Side-chain replacements in a nanobody against Stage II sporulation protein AA

The starting design is a 113-residue nanobody (VHH), modelled against a helical surface and nearby loop of Stage II sporulation protein AA, the anti-sigma F factor antagonist, from Streptomycetaceae. All structures and outcomes here are computed, and none is measured.

Target sequence: MDLHEDGGLRIVRAEAELDWERSQAFAERIREAARADGARVVVDLSAAVFADSSTLHVLLEARRELADRGGRLVLAGPLGAGIRRLFDLTMTSGHFEFAADTAAARHALENGPPDHLAEREPRSPET

Starting nanobody: DVQLVESGGGLVQPGGSLRLSCAASESDISGDIMAWYRQGPGEQRELVAVILPDGGASYADSVKGRFTISRDNAKNMVYLLMSNLRPEDTAVYYCNRLLGDPWGQGTQVTVSS

Modelled complex:
Amino acid sequence: MDLHEDGGLRIVRAEAELDWERSQAFAERIREAARADGARVVVDLSAAVFADSSTLHVLLEARRELADRGGRLVLAGPLGAGIRRLFDLTMTSGHFEFAADTAAARHALENGPPDHLAEREPRSPET
Amino acid sequence: DVQLVESGGGLVQPGGSLRLSCAASESDISGDIMAWYRQGPGEQRELVAVILPDGGASYADSVKGRFTISRDNAKNMVYLLMSNLRPEDTAVYYCNRLLGDPWGQGTQVTVSS
């Protein structure tokens, strides 16, 4: 469930097992969260136990689409051993921004957005 | 159903170079994460290099700085340029989609003086 709606921060939580079919549904939820220009999306991987290359494709495409629209993608942990192993075995972790948990991800996105769109939707600053 | 054919292997002296090619047919691979793997004598197959659809690349530490993965999406091709080859690079090299199945025949690279 998203925390914010208009150009704000959105959180998409991964299911425990992300096989091919569930990766497609997951991709659609991310695509919906990423629809606005300048969208800031957190993908919460803390519940995920299993994922395969379909999930990696989904995450990489989301990163590209968000970057193209001035947005940002942060992957939130804590990562289970299986998920950490997936990134290690595929050598793909260097292409993503990670945060320890969703709170850390929110903090990172609120204090240092990756693009220059100063007209981002009003946020509730953590002040 | 993608079919992948590796080529360009051979016998080369230490310090030499080879360029491996991976030709894809039956399916367009331009949207796929592609990879080169290798399997040395008596060893498990290991990931060597990964290339994203947009050209971003990652490398195993053992080949970083010496190998370059690239792709030509218009030709449905992936390449591995190997420089400064060492005897420990001797292996059958395979191209595949990242974590993909099944495997092709591979191409043998032998580095020996």
């Amino acid at each position: 469930m998203d925390l914010h709606e208009d150009g704000g921060l959105r959180i998409v939580r991964a299911e425990a097992e992300l096989d091919w079919e569930r990766s497609q549904a997951f991709a659609e939820r991310i695509r919906e969260a990423a629809r606005a220009d300048g969208a800031r999306v957190v993908v919460d991987l803390s519940a995920a136990v299993f994922a395969d290359s379909s999930t990696l494709h989904v995450l990489l495409e989301a990163r590209r689409e968000l970057a193209d629209r001035g947005g940002r993608l942060v992957l939130a942990g804590p990562l289970g051993a299986g998920i950490r192993r997936l990134f290690d075995l595929t050598m793909t972790s260097g292409h993503f921004e990670f945060a320890a948990d969703t709170a850390a991800a929110r903090h990172a996105l609120e204090n240092g957005p990756p693009d220059h769109l100063a007209e981002r939707e009003p946020r509730s600053p953590e002040t | 159903d993608v079919q992948l054919v590796e080529s360009g292997g051979g016998l080369v002296q230490p310090g030499g170079s080879l360029r491996l090619s991976c030709a894809a047919s039956e399916s367009d691979i331009s949207g796929d994460i592609m990879a080169w793997y290798r399997q040395g004598p008596g060893e498990q197959r290991e990931l060597v290099a990964v290339i994203l659809p947009d050209g971003g690349a990652s490398y195993a530490d053992s080949v970083k700085g010496r190998f370059t993965i690239s792709r030509d999406n218009a030709k449905n091709m992936v390449y591995l340029l190997m420089s400064n080859l060492r005897p420990e690079d001797t292996a059958v090299y395979y191209c595949n989609r990242l974590l993909g199945d099944p495997w092709g025949q591979g191409t043998q690279v032998t580095v020996s003086s």

Numbering runs sequentially along each chain and follows no antibody scheme. In CDR1, the binder's Ile33 rests against target Leu56, His57 and Leu60, with a backbone hydrogen bond to His57. In CDR2, Leu52 lies against target Leu60 and His95, Asp54 forms a salt bridge with target Arg63, and Ser58 meets target Met91, hydrogen bonding to its backbone and to His95. Framework Leu47 covers target Thr90 and Met91. From CDR3, Leu98 and Leu99 both contact target Thr90, and Leu99 also reaches Ser53.

Every replacement is in the binder, and each trial is compared with the parent, the best design up to that point.

1. What does p.Tyr59Leu do in CDR2? Prediction: computed binding stays about level. Tyrosine only grazes target Met91, and leucine does the same, so the ring and hydroxyl appear to contribute little. The parent is kept.

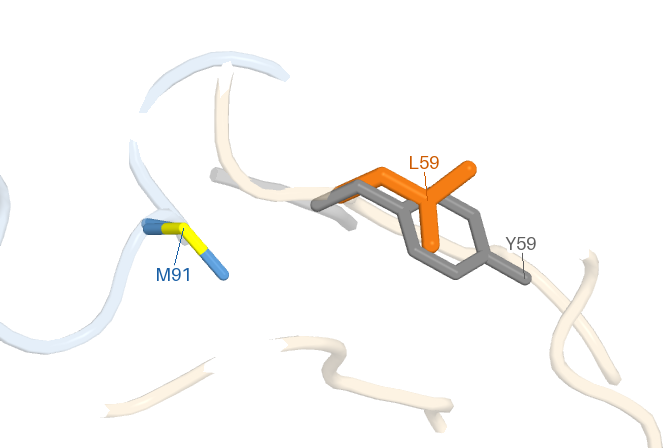
Position 59 in p.Tyr59Leu beside target Met91, with the old side chain gray, the new one orange and target residues blue. Only one of the repeated predictions is pictured each time, with dashes for its possible hydrogen bonds; the text counts only contacts that most of the models share.

2. How does p.Ile33Ser, in CDR1, fare? Prediction: the modelled interface improves. Isoleucine's contacts with target Leu56, His57 and Leu60, hydrogen bond included, give way to a faint touch between serine and Leu60. Losing these contacts does not explain the gain. Ser33 enters the parent.

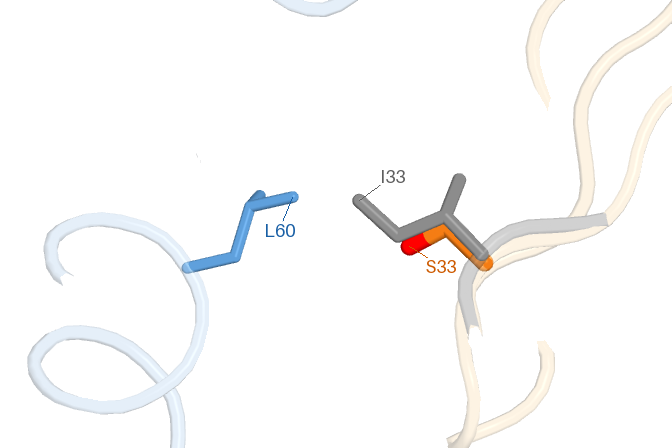
The p.Ile33Ser site near target Leu60, with the old binder laid onto the new pose.

3. What follows from p.Gly56Ser/p.Ser58Asn/p.Asp101Gly, spanning CDR2 and CDR3? Prediction: computed binding goes down sharply, and no reliable pose emerges. In the parent, Gly56 skims target His95 and Asp101 has no stable partner, while Ser58 hydrogen bonds to target Met91 and His95. The longer asparagine may not fit that geometry, though any of the three could be responsible. None is retained.

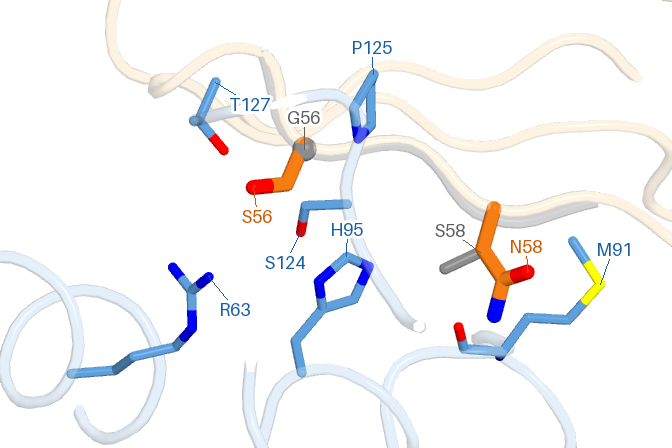
Replacements p.Ser58Asn and p.Gly56Ser near target Arg63, Met91 and His95, overlaid on the parent's pose.

4. What happens to CDR2 with p.Asp54Glu/p.Ser58Arg? Prediction: the pair is expected to reduce affinity greatly, leaving the binder's placement uncertain. Glutamate keeps the charge that pairs with target Arg63 but lengthens its reach. Arginine puts a long cation where a small hydroxyl sat by target Met91 and His95. Either could disturb the fit, and the parent stands.

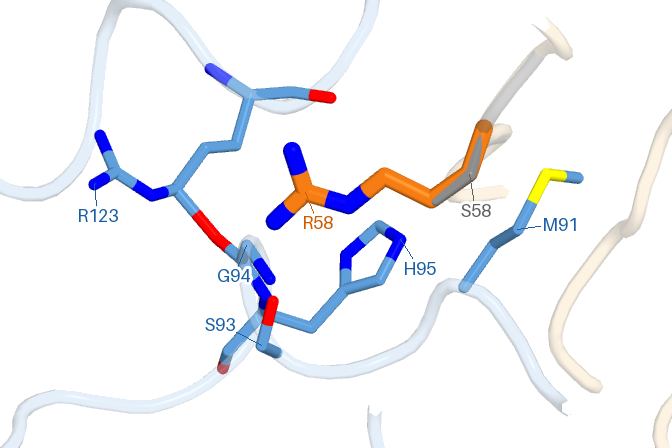
The p.Ser58Arg site near target Met91, His95 and Arg123, overlaid on the parent's pose.

5. How does CDR2 respond to p.Tyr59Arg? Prediction: the modelled interface deteriorates. Arginine brushes target Met91 just as tyrosine does, so the contacts offer no explanation. Since neutral leucine is tolerated, the positive charge may be the cost. Tyr59 stays.

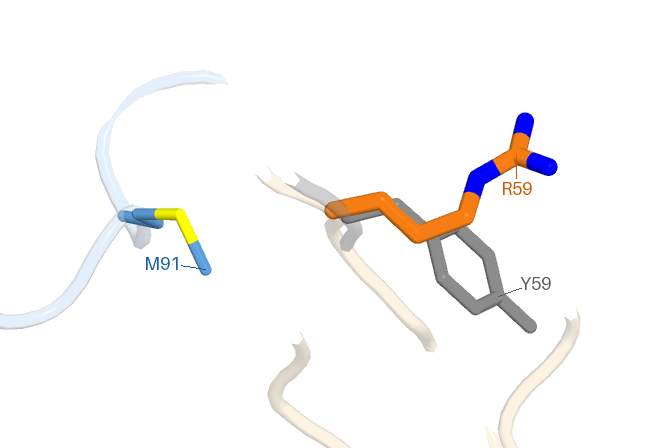
Replacement p.Tyr59Arg beside target Met91.

6. And p.Asp54Ser/p.Tyr59Met, both in CDR2? Prediction: computed binding falls steeply, with no dependable pose. Serine cannot supply the negative charge for the salt bridge to target Arg63. That seems a likelier cause than methionine at the edge of target Met91, although the two are not separated here. Both are dropped.

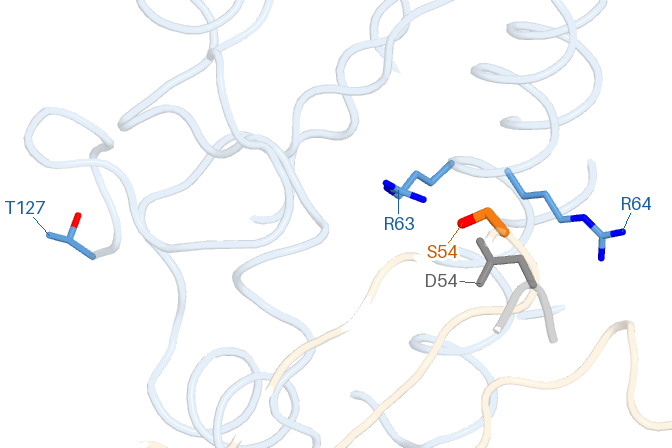
The p.Asp54Ser site with target Arg63, Arg64 and Thr127.

7. What is the effect of p.Leu52Phe in CDR2? Prediction: predicted binding is greatly reduced, and the complex has no well-defined arrangement. Leucine fits against target Leu60 and His95. Phenylalanine is also hydrophobic, but larger and flat, which suggests that shape matters as well as nonpolar character. Leu52 remains.

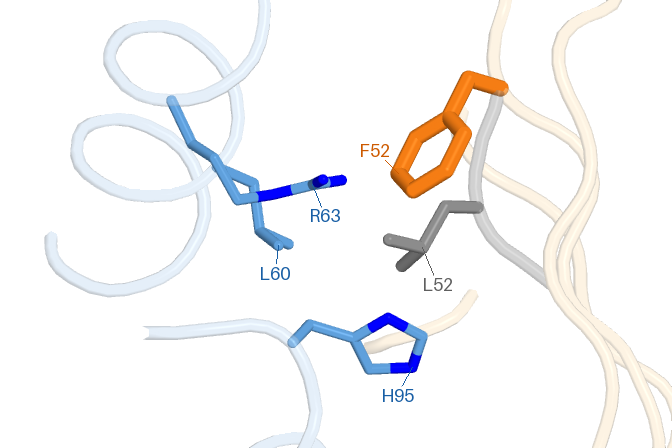
Replacement p.Leu52Phe among target Leu60, Arg63 and His95.

8. Where does p.Asp54Ile, in the same loop, lead? Prediction: a large drop in computed binding, without a trustworthy pose. Isoleucine offers only hydrocarbon to target Arg63, the aspartate's salt-bridge partner. This single replacement shows that Asp54 matters, probably through both charge and geometry, since the glutamate and serine variants also fare poorly. The parent is unchanged.

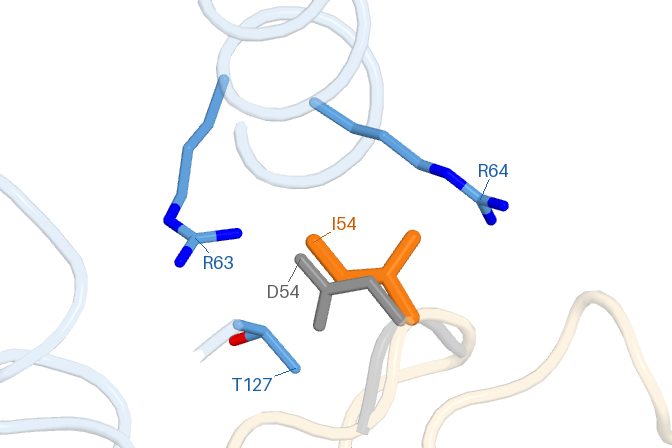
The p.Asp54Ile site near target Arg63 and Arg64, overlaid on the parent's pose.

9. What about p.Leu52Ala/p.Tyr59Met in CDR2? Prediction: the modelled interface deteriorates severely, and the binder cannot be placed with confidence. Alanine is probably too short to fill leucine's space against target Leu60 and His95. With the phenylalanine result, this suggests a narrow size preference, though methionine near target Met91 may share the blame. Neither is kept.

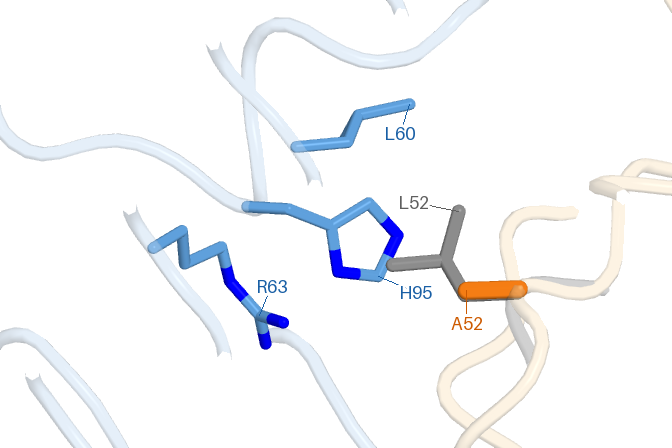
The p.Leu52Ala site near target Leu60 and His95, overlaid on the parent's pose.

10. What comes of p.Ser33Gly/p.Ala57Tyr, across CDR1 and CDR2? Prediction: the combination is expected to enhance affinity. Alanine only skims target His95, whereas Tyr57 makes a backbone hydrogen bond to it and lies against target Glu121. Gly33 lightly touches target His57 as well as Leu60. The pose shifts, and binder Leu98 gains contact with target Leu56 and a backbone hydrogen bond to His57. Tyrosine's reach and the reseating may both help, but neither replacement is isolated. Both pass into the parent.

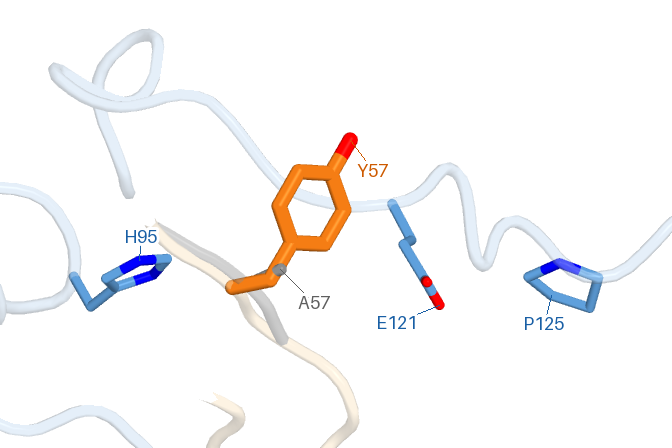
Replacement p.Ala57Tyr with target His95, Glu121 and Pro125.

11. How does p.Gly56Ser/p.Arg97Thr/p.Leu99Ser, in CDR2 and CDR3, compare? Prediction: computed binding goes far down, and the pose is unresolved. In the parent, Gly56 and Arg97 only brush target His95 and His57, respectively, while Leu99 sits against target Ser53 and Thr90. Serine at 99 removes much of that nonpolar surface, and serine at 56 may restrict the loop's backbone. The causes stay entangled, and the parent holds.

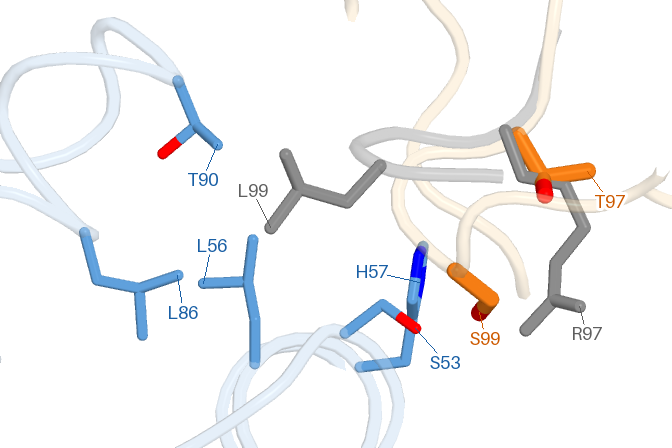
Replacements p.Leu99Ser and p.Arg97Thr near target Ser53, His57 and Thr90, overlaid on the parent's pose.

12. What results from p.Gly33His/p.Pro53Thr/p.Ser58Gly in CDR1 and CDR2? Prediction: predicted binding is much reduced, with no credible pose. Histidine adds a polar ring near target His57 and Leu60, threonine replaces a rigid proline bordering target Arg64, and glycine removes the hydroxyl by target Met91 and His95. Losing Ser58 is again a plausible cause, but an unproven one. All three are discarded.

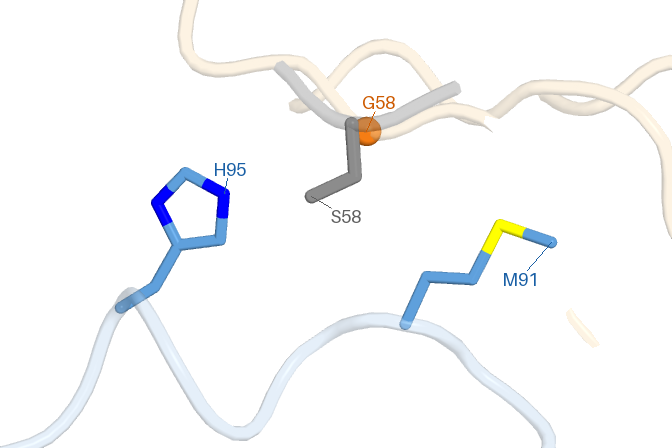
The p.Ser58Gly site beside target Met91 and His95.

13. What does p.Asp32Arg do in CDR1? Prediction: the modelled interface deteriorates greatly, and no settled pose is found. Aspartate has only marginal contact with target His57, too little to explain the size of the loss. Reversing the charge may be unfavorable near a surface bearing target Arg63 and Arg64, or it may alter the loop. Asp32 stays.

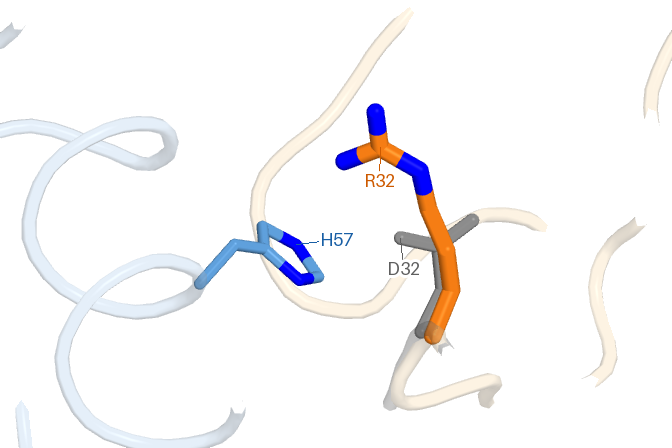
The p.Asp32Arg site near target His57, overlaid on the parent's pose.

14. How does p.Tyr59Leu behave in the parent carrying Gly33 and Tyr57? Prediction: predicted binding is essentially unchanged. Both side chains just graze target Met91, so this CDR2 position appears to remain peripheral after the shift in pose. The parent keeps its tyrosine.

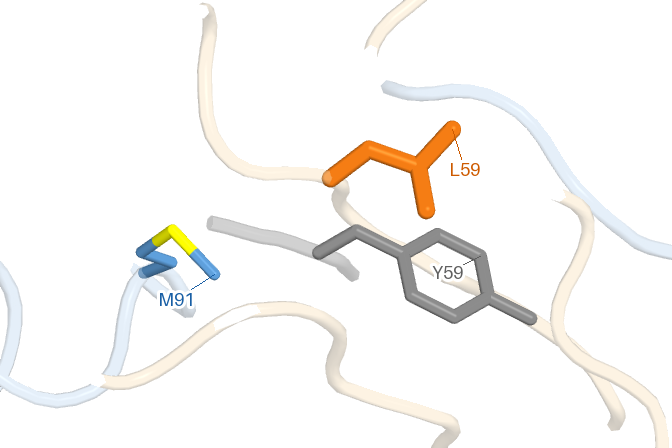
Replacement p.Tyr59Leu next to target Met91.

15. What happens with p.Gly55Trp/p.Gly56Glu/p.Leu99Met, in CDR2 and CDR3? Prediction: these are expected to reduce affinity substantially. Gly55 skirts target Glu121 and Arg123, but tryptophan finds no lasting partner. Glu56 trades glycine's light touch on target His95 for a salt bridge with target Arg120. Met99 keeps target Ser53 and Thr90 and adds Leu86. These gains do not explain the loss; replacing two adjacent glycines may strain the CDR2 turn. The set is left behind.

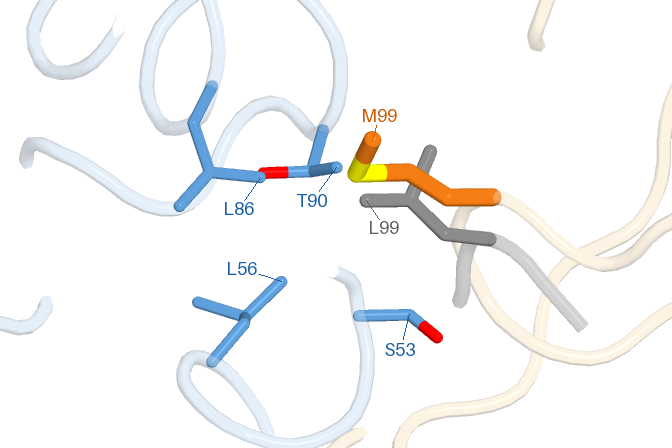
Replacement p.Leu99Met among target Ser53, Leu56, Leu86 and Thr90.

16. And p.Pro53Val/p.Arg97Glu/p.Leu98Ile, in the same two loops? Prediction: computed binding drops a long way. Valine, like proline, only brushes target Arg64, while Glu97 loses arginine's slight contact with target His57. Ile98 keeps target Thr90 but gives up Leu56 and the backbone hydrogen bond to His57. That leaves the helix less covered, though the charge reversal or the lost proline could also matter. The parent is retained.

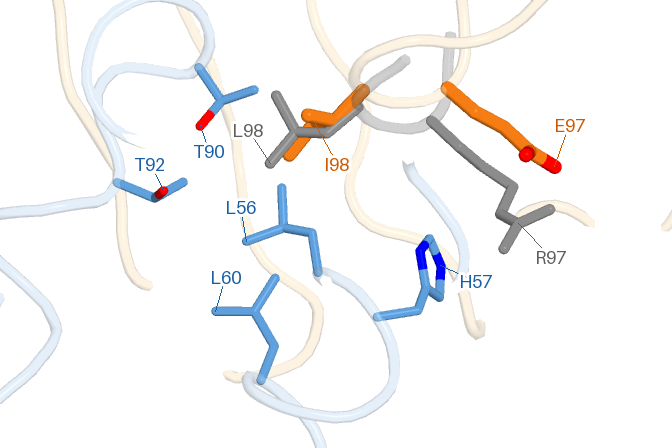
Replacements p.Leu98Ile and p.Arg97Glu near target Leu56, His57 and Thr90.

17. What does p.Gly33Ile/p.Val50Ile/p.Leu98Ile do, with one replacement in each CDR? Prediction: the modelled interface improves. Ile98 again holds only target Thr90, but now Ile33, far larger than glycine, covers target Leu56, His57 and Leu60 and makes the backbone hydrogen bond to His57. Ile50 extends valine's contact with target Met91 to Thr92. Meanwhile, binder Tyr57 loses target Glu121, and binder Leu99 loses target Ser53. Positions 33 and 98 seem to share one patch, so the value of Ile33, whose removal helps in trial 2, may depend on its neighbors. No single replacement can claim the gain, and all three join the parent.

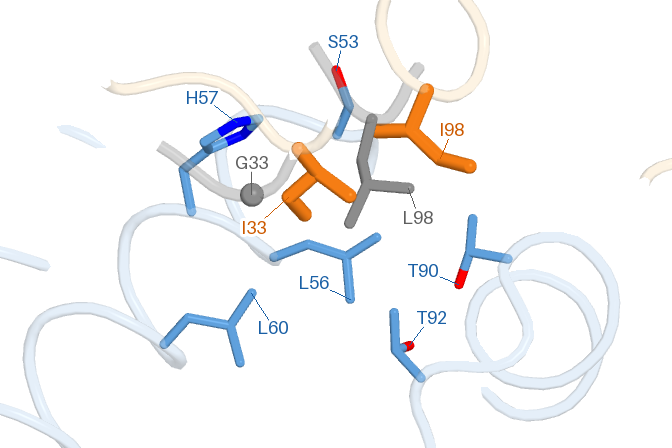
Replacements p.Leu98Ile and p.Gly33Ile with target Leu56, His57, Leu60 and Thr90.

18. How does p.Tyr59Asn fare in CDR2? Prediction: computed binding shows no clear change. Asparagine, like tyrosine, only skims target Met91, and binder Tyr57 regains contact with target Glu121 to no evident benefit. A small neutral polar residue thus seems acceptable here. The parent stands.

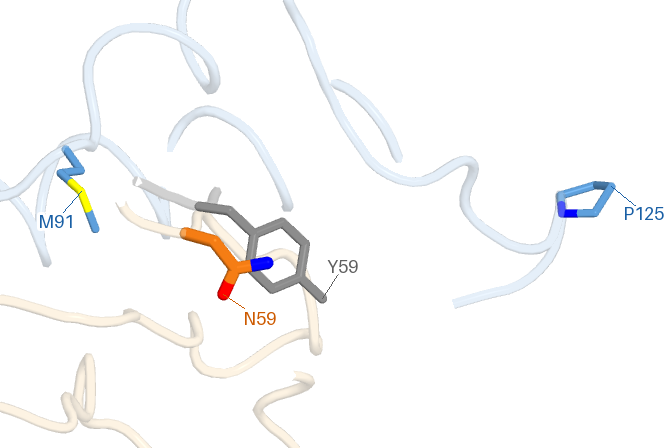
Replacement p.Tyr59Asn near target Met91 and Pro125.

The best design overall comes from trial 17. It differs from the start by p.Val50Ile/p.Ala57Tyr/p.Leu98Ile, with position 33 back at isoleucine. Its predicted binding is greatly improved over the start, and its interface is modelled with confidence.

Final nanobody: DVQLVESGGGLVQPGGSLRLSCAASESDISGDIMAWYRQGPGEQRELVAIILPDGGYSYADSVKGRFTISRDNAKNMVYLLMSNLRPEDTAVYYCNRILGDPWGQGTQVTVSS

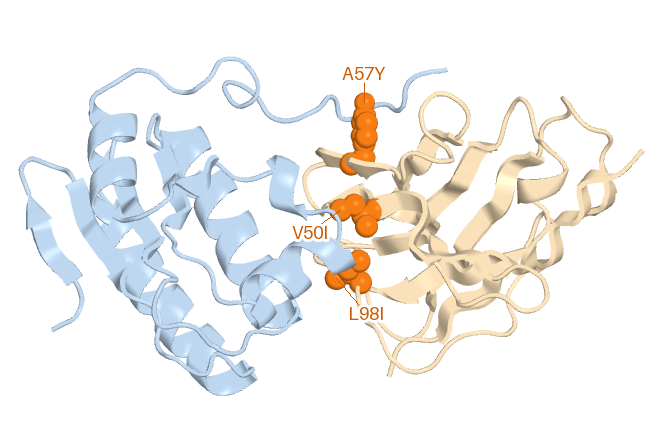
The whole final complex, with the target pale blue, the binder pale orange and the side chains that differ from the start as orange spheres.

What does this target want from a binder? The predictions favor aliphatic side chains over its two largely nonpolar patches. Binder Ile33 and Leu52 cover the helix bearing target Leu56, His57 and Leu60, while binder Leu47, Ile50, Ile98 and Leu99 cover target Thr90 to Thr92. Leucine is preferred at 52. Position 33 also accepts serine or glycine in other backgrounds and is best chosen together with 98.

For polar contacts, the predictions favor binder Asp54 opposite target Arg63, the small hydroxyl of Ser58 by target Met91 and His95, and Tyr57 with its backbone hydrogen bond to His95. The evidence for 54 includes a single replacement, whereas that for 57 and 58 comes only from combinations. Position 59 tolerates neutral tyrosine, leucine or asparagine.

The predictions argue against arginine at binder positions 32 and 59, phenylalanine at 52, and removing the charge at 54. Less directly, they favor leaving Pro53, Gly55, Gly56 and Arg97 alone, since every combination that alters them lowers computed binding, even one that adds a salt bridge.